Scientist: The target is a bacterial HIT domain-containing protein: MTFQLHPRLQQDCIVLGNLPLCQVLMIKEDIGPWLILVPRIADLKEIHHMTDEQQVQFIKESSAVAQLLEDNFTPDKINIGALGNLVPQLHIHHIARFTTDCAWPGPVWGNTNGVIREQSDLLYLIEKLREKLSTLLGFKQ

The starting antibody Fv, numbered sequentially along its heavy (HC) and light (LC) chains, is: VH: EVQLVESGGGLVKPGGSLKLSCAASGFKGRISSMSWVRQTPEKRLEWVAMIKDNGNEKYYPDSVKGRFTISRDNAKNTLYLQMSSLRSEDTAMYYCARLTLFQVLRYWGQGTLVTVSA VL: DIQMTQSPASQSASLGESVTITCLASQTVNKELAWYQQKPGKSPQLLIYAVKFLRDGVPSRFSGSGSGTKFSFKISSLQAEDFVSYYCQQYYSIPWTFGGGTKLEIK

The predicted pose of the binder on its target:
């Protein structure tokens, strides 16, 4: 079985690159920096379906991405969650949250205004995040 | 359509005070940091003040520190600049600007003129 | 404070030519460097930020390059509307500072 990114994630996100286990995606919506980690394991739907070693590796990668968001954007909180009702492929959101963002204090799901970043802001953010991700062990574009 | 509209400029004597306002409209999404930038008669651009999105952090260059106070009312989408102890060198067009998350002055108002003369 | 030295202060050129404007920073500003255009009677308008990223709607004849302390802004194939003023700005450290400006005039 070959890992393939779900079509909905391909359509709605920009692929930044790969960590040793996870593919790193970026959401286009302009609410706060919003990254998604997708473990590159075929037919994976739930965290507890991974091996113990894979779960440990996932948490290391998740923590590194959360630290990257904290260091570069100084958010008030990081929200981490997996909501797979529409897209069952396991994907874990990592969202930099601000007390002034449009969804605060609620979750972002169903609570955004749908504003897409300007193309130049998307290109700049892609370059900036890839540059920072490249300092992480094993990251490849 | 996004807009920033400044008001409150005018003629004032040295040592006087003025309060500038900037009304923001048409912006969607998160509340952003905002700034005042002035342009002198010699056409030099000078940053004057910046206030963070929640209003808790304010920054000034030495040239205006202690004389100018930036503030904001997020419920009214309005930015203010309280100017006191005005000097002739404060004569300028004062622009309101809105920053991106990347701290870039993306949106500018049309300006309000402040003239300080005897 | 970081001083921004912009040159030239004025430049004459003909339609279709290319021009380059330079900004020198007294200390590194890394990549936090923006370029603004100002038409007569109007406020400055952002063209380029982070050295090279064109704001949406800015024509591709505009470009920026550089890093650290030396930055260039280029307009290729000048159009009539390009003969206005341009400013660089560092936003790396407080106080934020602008170059002295360049007025571009048609020959």
């Amino acid at each position: 079985m070959t890992f393939q990114l779900h079509p909905r994630l391909q359509q709605d996100c920009i692929v930044l690159g790969n960590l040793p286990l996870c593919q790193v995606l970026m959401i286009k919506e302009d609410i706060g920096p919003w990254l998604i980690l997708v473990p590159r394991i075929a037919d994976l739907k739930e965290i507890h379906h991974m091996t113990d070693e894979q779960q440990v590796q996932f948490i290391k990668e998740s923590s590194a991405v959360a630290q990257l968001l904290e260091d570069n954007f100084t958010p008030d909180k990081i929200n981490i969650g997996a909501l797979g009702n529409l897209v069952p492929q396991l994907h874990i959101h990592h969202i930099a949250r601000f007390t002034t963002d449009c969804a605060w204090p609620g979750p972002v799901w169903g609570n955004t205004n749908g504003v897409i970043r300007e193309q130049s802001d998307l290109l700049y953010l892609i370059e900036k995040l890839r540059e920072k991700l490249s300092t992480l062990l094993g990251f490849k574009q | 359509e996004v807009q920033l509209v400044e008001s409150g400029g005018g003629l004032v004597k040295p040592g006087g005070s003025l309060k500038l306002s900037c009304a923001a409209s048409g912006f969607k999404g998160r509340i952003s940091s905002m700034s005042w930038v002035r342009q002198t008669p010699e056409k030099r651009l000078e940053w004057v003040a910046m206030i963070k999105d929640n209003g808790n952090e304010k920054y000034y260059p030495d040239s205006v520190k202690g004389r100018f106070t930036i503030s904001r009312d997020n419920a009214k989408n309005t930015l203010y600049l309280q100017m006191s102890s005005l000097r002739s060198e404060d004569t300028a067009m004062y622009y309101c600007a809105r920053l991106t998350l990347f701290q870039v002055l993306r949106y500018w108002g049309q300006g309000t003129l402040v003239t300080v003369s005897a | 404070d970081i001083q921004m030295t912009q040159s030239p202060a004025s430049q004459s050129a003909s339609l279709g030519e290319s021009v380059t404007i330079t900004c020198l920073a007294s200390q590194t500003v890394n990549k936090e460097l923006a370029w603004y255009q100002q038409k007569p009677g109007k406020s400055p308008q952002l063209l380029i930020y982070a050295v090279k990223f064109l704001r949406d709607g800015v024509p591709s004849r505009f470009s920026g390059s550089g890093s650290g302390t030396k930055f260039s802004f280029k307009i290729s194939s000048l159009q009539a509307e390009d003969f206005v003023s341009y400013y660089c700005q560092q936003y790396y450290s407080i106080p934020w500072t602008f170059g002295g400006g360049t007025k571009l005039e048609i020959k």

Colleague: The structures and outcomes here are all computed, so treat each effect on binding as a plausible prediction that nobody has measured.

Scientist: What does HC G29F+R30L+R106N do in the first trial?

Colleague: It is far inferior by the score. In the parent sequence, our running best, HC Arg106 forms salt bridges with target Glu118 and Asp121, HC Arg30 rests against target Phe98 and Asp101, and HC Gly29 grazes target Cys102 and Asn113. The variant cannot be placed reliably. Removing arginines beside acidic residues is a plausible cost, but the mutations are not separated.

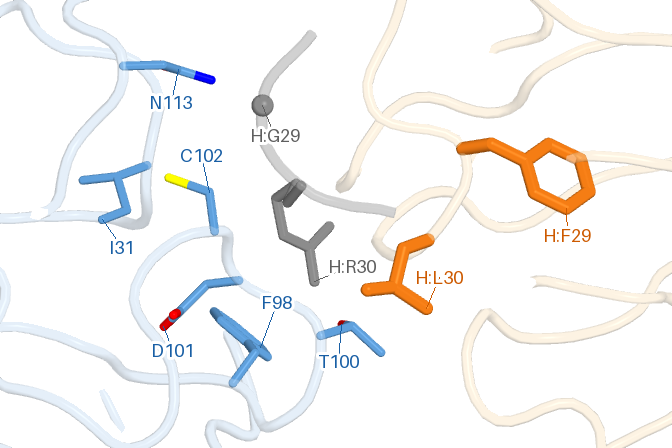
HC R30L+G29F, laid onto the earlier pose near target Phe98, Asp101, Cys102 and Asn113, with old side chains gray, new ones orange and target residues blue. These views use one predicted model apiece and draw its polar contacts as dashes; a bond that most other predictions lack is treated as absent in the text.

Scientist: And LC K52R+D56V?

Colleague: The modelled interface deteriorates sharply, leaving the binding position uncertain. The parent's LC Lys52 pairs with target Glu127, while LC Asp56 hydrogen-bonds to the backbone of target Gln119 and Ser120, despite the like charge of nearby Glu118. Arginine keeps the positive charge, but valine's side chain cannot hydrogen-bond, which may be the larger loss.

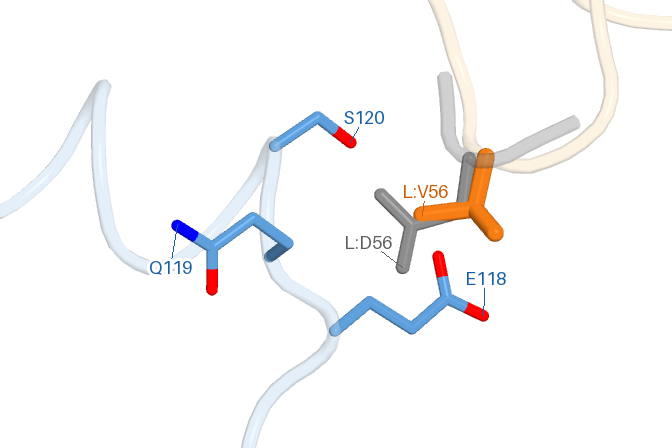
LC D56V beside target Glu118, Gln119 and Ser120.

Scientist: How does HC I31T+L101F with LC L54V fare?

Colleague: It is superior by the score and becomes the parent sequence. HC Phe101 keeps leucine's contacts with target Pro33 and Phe73 and also reaches Phe98. HC Thr31 preserves the backbone-to-backbone hydrogen bond with target Thr100, and LC position 54 still only brushes target Ser120. HC Arg30 gains a hydrogen bond to the backbone of target Ile31, and LC Tyr49 settles against target Asp121. The added aromatic contact may help, though no single mutation can take the credit.

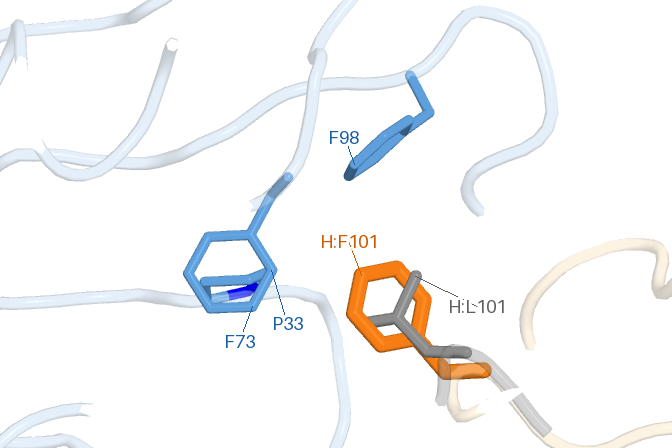
HC L101F with target Pro33, Phe73 and Phe98.

Scientist: What about HC N54L+R106Y?

Colleague: By the score, this is much inferior. In the parent, HC Asn54 only skims target Thr100, whereas HC Arg106 pairs with target Glu118 and Asp121. No trustworthy placement emerges for the variant, but neutral tyrosine cannot supply those salt bridges, so I suspect the lost charge.

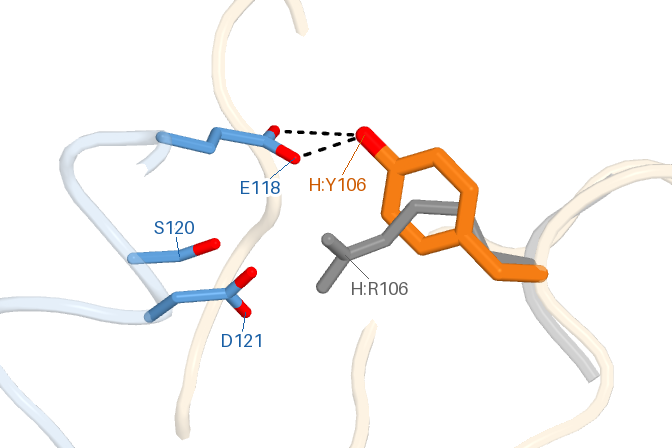
HC R106Y near target Glu118, Ser120 and Asp121.

Scientist: What happens with LC A50P+F53M?

Colleague: The modelled interface deteriorates greatly, and the new contacts cannot be read with confidence. The original residues lie against a target helix, LC Ala50 on Tyr124 and LC Phe53 across Leu123, Tyr124 and Glu127. Methionine gives up a flat aromatic face and proline may distort the loop. Either could spoil that fit.

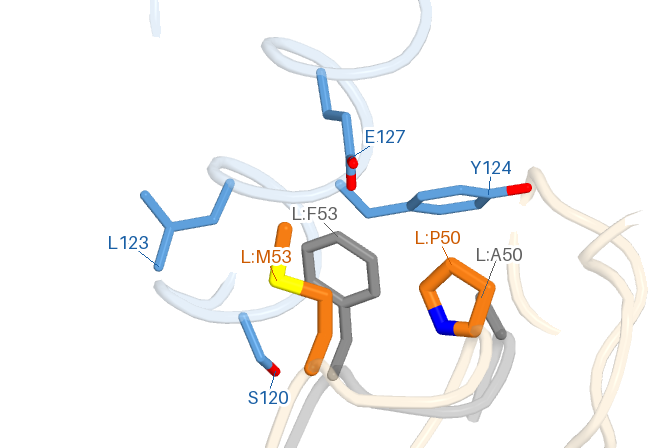
LC F53M+A50P alongside target Leu123, Tyr124 and Glu127.

Scientist: And the trial of LC Y49R+D56L?

Colleague: It comes out far inferior by the score, without a dependable pose. LC Tyr49, although a framework residue, lies against target Ser120, Asp121 and Tyr124, hydrogen-bonding to Asp121 and to the backbone of Ser120 and Asp121. LC Asp56 bonds to the neighbouring target backbone. Arginine might seem suited to this acidic region, but together the mutations probably dismantle a closely fitted network.

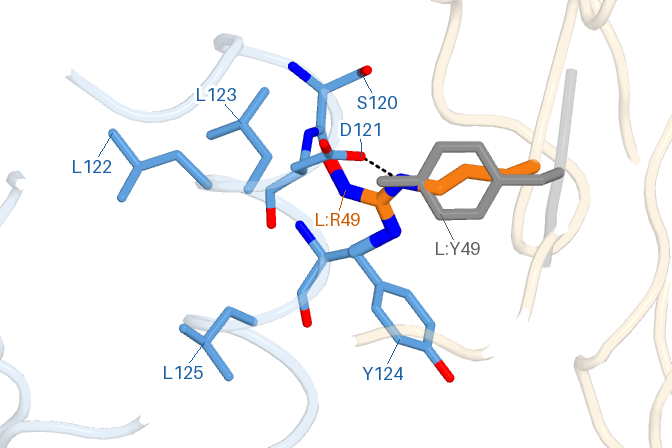
LC Y49R with target Ser120, Asp121 and Tyr124.

Scientist: What comes of HC R30T+D53L+F102P?

Colleague: The modelled interface deteriorates. HC Thr30 loses arginine's hydrogen bond to the backbone of target Ile31 and only grazes Asp101 and Cys102. HC Leu53 touches target Thr100 without aspartate's hydrogen bond. HC Pro102 meets only target Tyr124, where phenylalanine also covers Asp121 and Leu125. Meanwhile, HC Thr31 loses its backbone bond and HC Phe101 trades target Pro33 and Phe73 for Tyr124 and Leu125, suggesting a wider rearrangement.

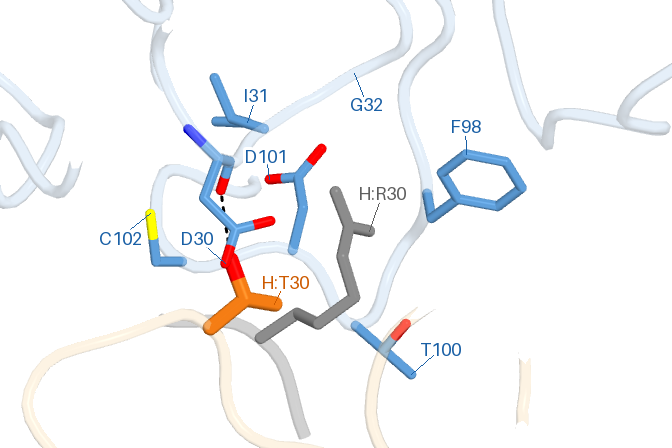
HC R30T near target Ile31, Asp101 and Cys102.

Scientist: How about HC G29P?

Colleague: The modelled interface improves, and the mutation is carried forward. Where glycine only brushes target Cys102 and Asn113, proline nestles against Asp30 and Cys102, and its backbone hydrogen-bonds to that of Cys102. Proline's ring adds surface and restricts the backbone, which may hold this CDR-H1 loop in a suitable shape.

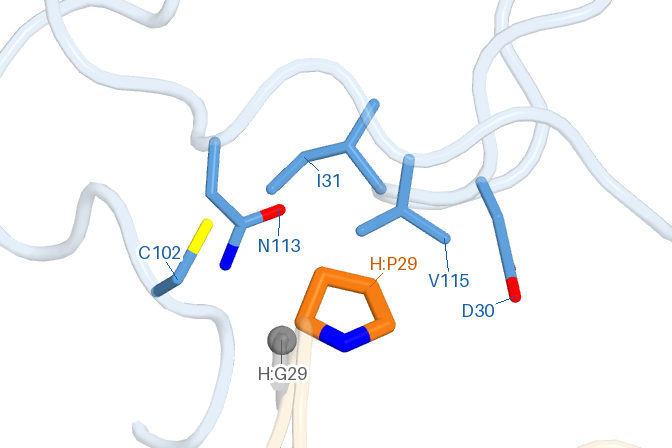
HC G29P with target Asp30, Cys102 and Asn113.

Scientist: What does HC S33D give?

Colleague: A design inferior by the score. Neither residue keeps a consistent contact with the target, but HC Arg30 shifts toward target Phe98 and Asp101, losing its salt bridge to Asp30 and its bond to the Ile31 backbone. The new negative charge may act indirectly, by disturbing that arginine.

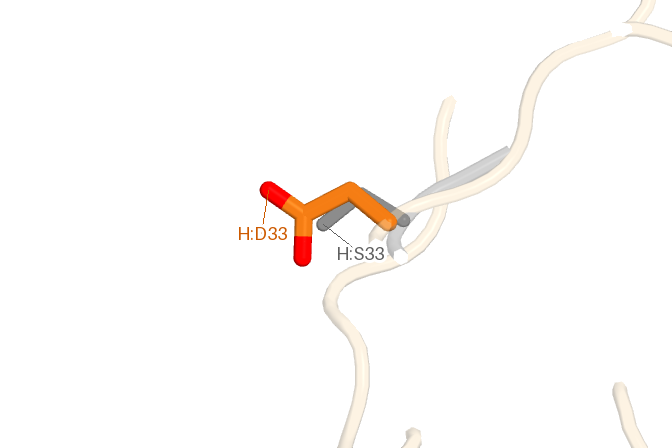
HC S33D, with no target residue close enough to draw.

Scientist: And HC D53P+Q103K?

Colleague: Here the modelled interface deteriorates. HC Pro53 stays against target Thr100 but loses aspartate's hydrogen bond, and HC position 103 has no lasting contact before or after. HC Pro29 also loses its contact with target Asp30 and its bond to Cys102, while HC Arg30 exchanges its salt bridge for a bond to the backbone of target Thr99. The disturbance seems to spread into CDR-H1.

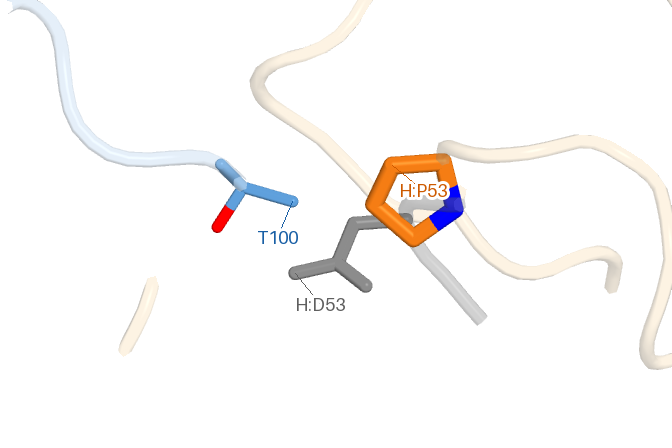
HC D53P beside target Thr100.

Scientist: What about HC Q103K alone?

Colleague: It is inferior to the parent sequence by the score. Neither glutamine nor lysine engages the target steadily, so the contacts do not explain this. It does mean the previous result cannot be blamed on proline alone.

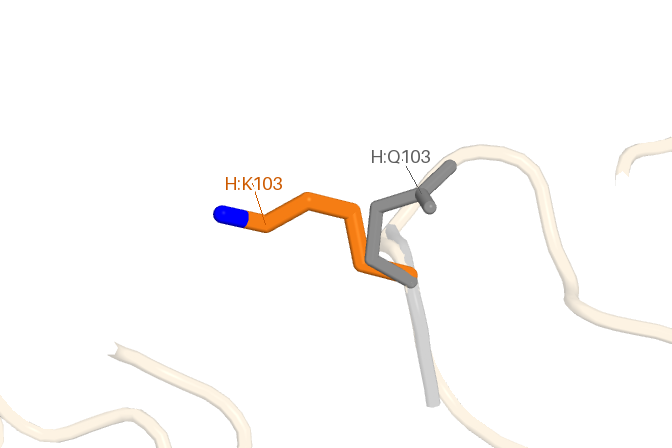
HC Q103K, with no target residue within drawing range.

Scientist: How does HC D53T+F102Y with LC V54D turn out?

Colleague: The modelled interface deteriorates severely, with no reliable placement. In the parent, HC Asp53 hydrogen-bonds to target Thr100, HC Phe102 covers target Asp121, Tyr124 and Leu125, and LC Val54 skims target Ser120. An altered hydrogen bond, an extra hydroxyl or a new charge near the acidic helix could each contribute.

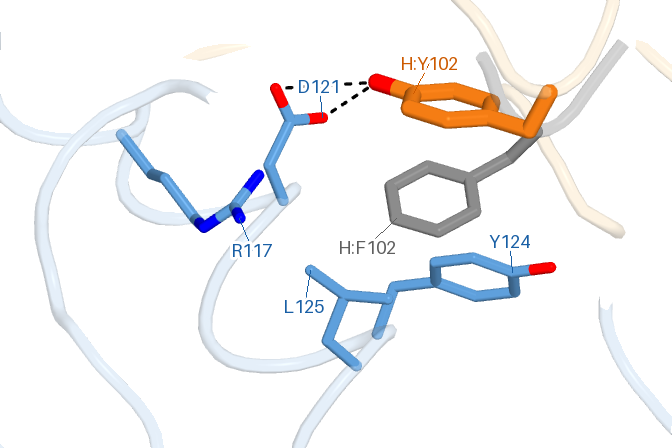
HC F102Y with target Asp121, Tyr124 and Leu125.

Scientist: And HC P29F+R30Y+F102Y?

Colleague: That combination is far inferior by the score. HC Phe29 loses proline's contacts. HC Tyr30 only grazes target Thr100, Asp101 and Cys102, giving up arginine's salt bridge to Asp30 and its bonds to the Asp30 and Ile31 backbone. HC Thr31 loses its backbone bond too. HC Tyr102 gains a hydrogen bond to target Asp121 but leaves Leu125, and that gain apparently cannot offset the losses.

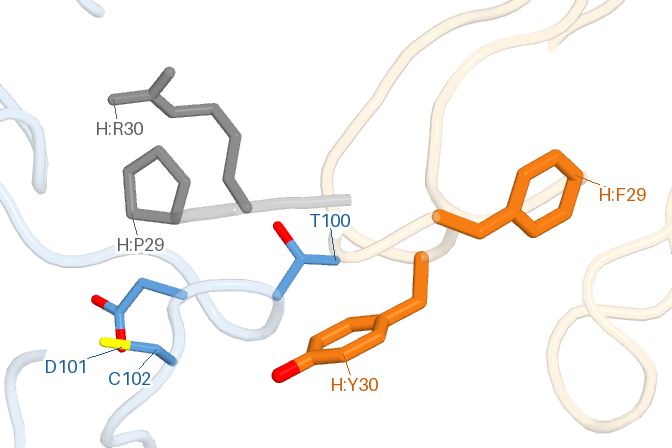
HC R30Y+P29F near target Thr100, Asp101 and Cys102, with the old binder laid onto the new pose.

Scientist: What is the effect of HC F27Y+F101D?

Colleague: The modelled interface improves, making this the parent sequence. HC Phe27 has no stable target contact, whereas tyrosine, with its added hydroxyl, hydrogen-bonds to target Asn113 and lies against Asn113 and Val115. HC Asp101 abandons target Pro33, Phe73 and Phe98 and merely brushes Arg117. HC Arg30 moves onto target Phe98, Thr100 and Asp101, losing its Asp30 salt bridge and Ile31 bond. Tyrosine looks the likelier benefit, but neither mutation is tested alone.

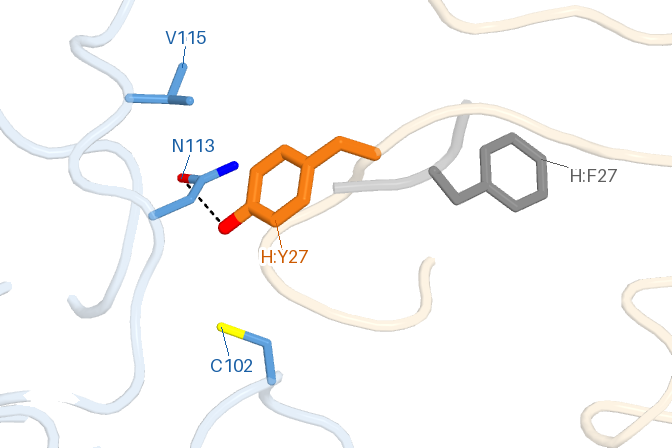
HC F27Y with target Cys102, Asn113 and Val115.

Scientist: Which design is best overall?

Colleague: That one, carrying HC F27Y+G29P+I31T+L101D and LC L54V. It is far superior to the start by the score, with a confidently predicted interface. Its sequence is: VH: EVQLVESGGGLVKPGGSLKLSCAASGYKPRTSSMSWVRQTPEKRLEWVAMIKDNGNEKYYPDSVKGRFTISRDNAKNTLYLQMSSLRSEDTAMYYCARLTDFQVLRYWGQGTLVTVSA VL: DIQMTQSPASQSASLGESVTITCLASQTVNKELAWYQQKPGKSPQLLIYAVKFVRDGVPSRFSGSGSGTKFSFKISSLQAEDFVSYYCQQYYSIPWTFGGGTKLEIK

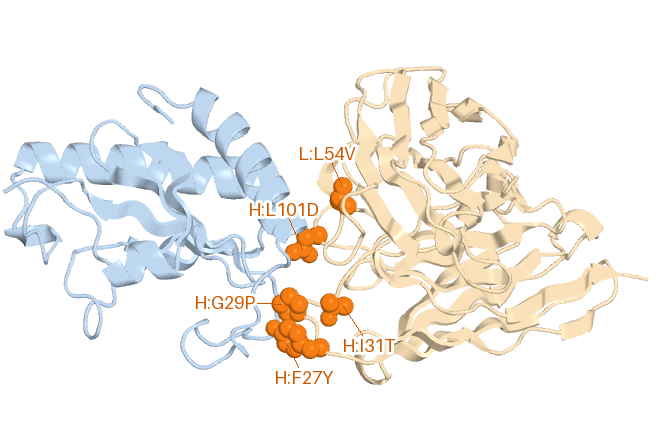
The final complex, with the target pale blue, the binder pale orange and side chains that differ from the start as orange spheres.

Scientist: So what does this target want from a binder?

Colleague: The predictions favor a grip on both its acidic helix and its loops. Around target Tyr124, they favor aromatic rings at HC Phe102, LC Tyr49 and LC Phe53, with small LC Ala50 alongside. Positive side chains meet the acids: HC Arg106 pairs with target Glu118 and Asp121, LC Lys52 with target Glu127, and, in the final model, LC Arg55 with target Glu118.

Elsewhere they favor hydrogen bonds: HC Tyr27 to target Asn113, the backbone of rigid HC Pro29 to target Cys102, HC Asp53 and the HC Thr31 backbone to target Thr100, and LC Asp56 to the backbone of target Gln119 and Ser120. HC Arg30 seems worth keeping although its partners vary, while a hydrophobic side chain at HC position 101 appears dispensable.

They disfavor HC S33D and Q103K, and combinations that strip out the interface arginines, the hydrogen-bonding aspartates or the rings on the helix, though those combined trials leave each residue's share uncertain.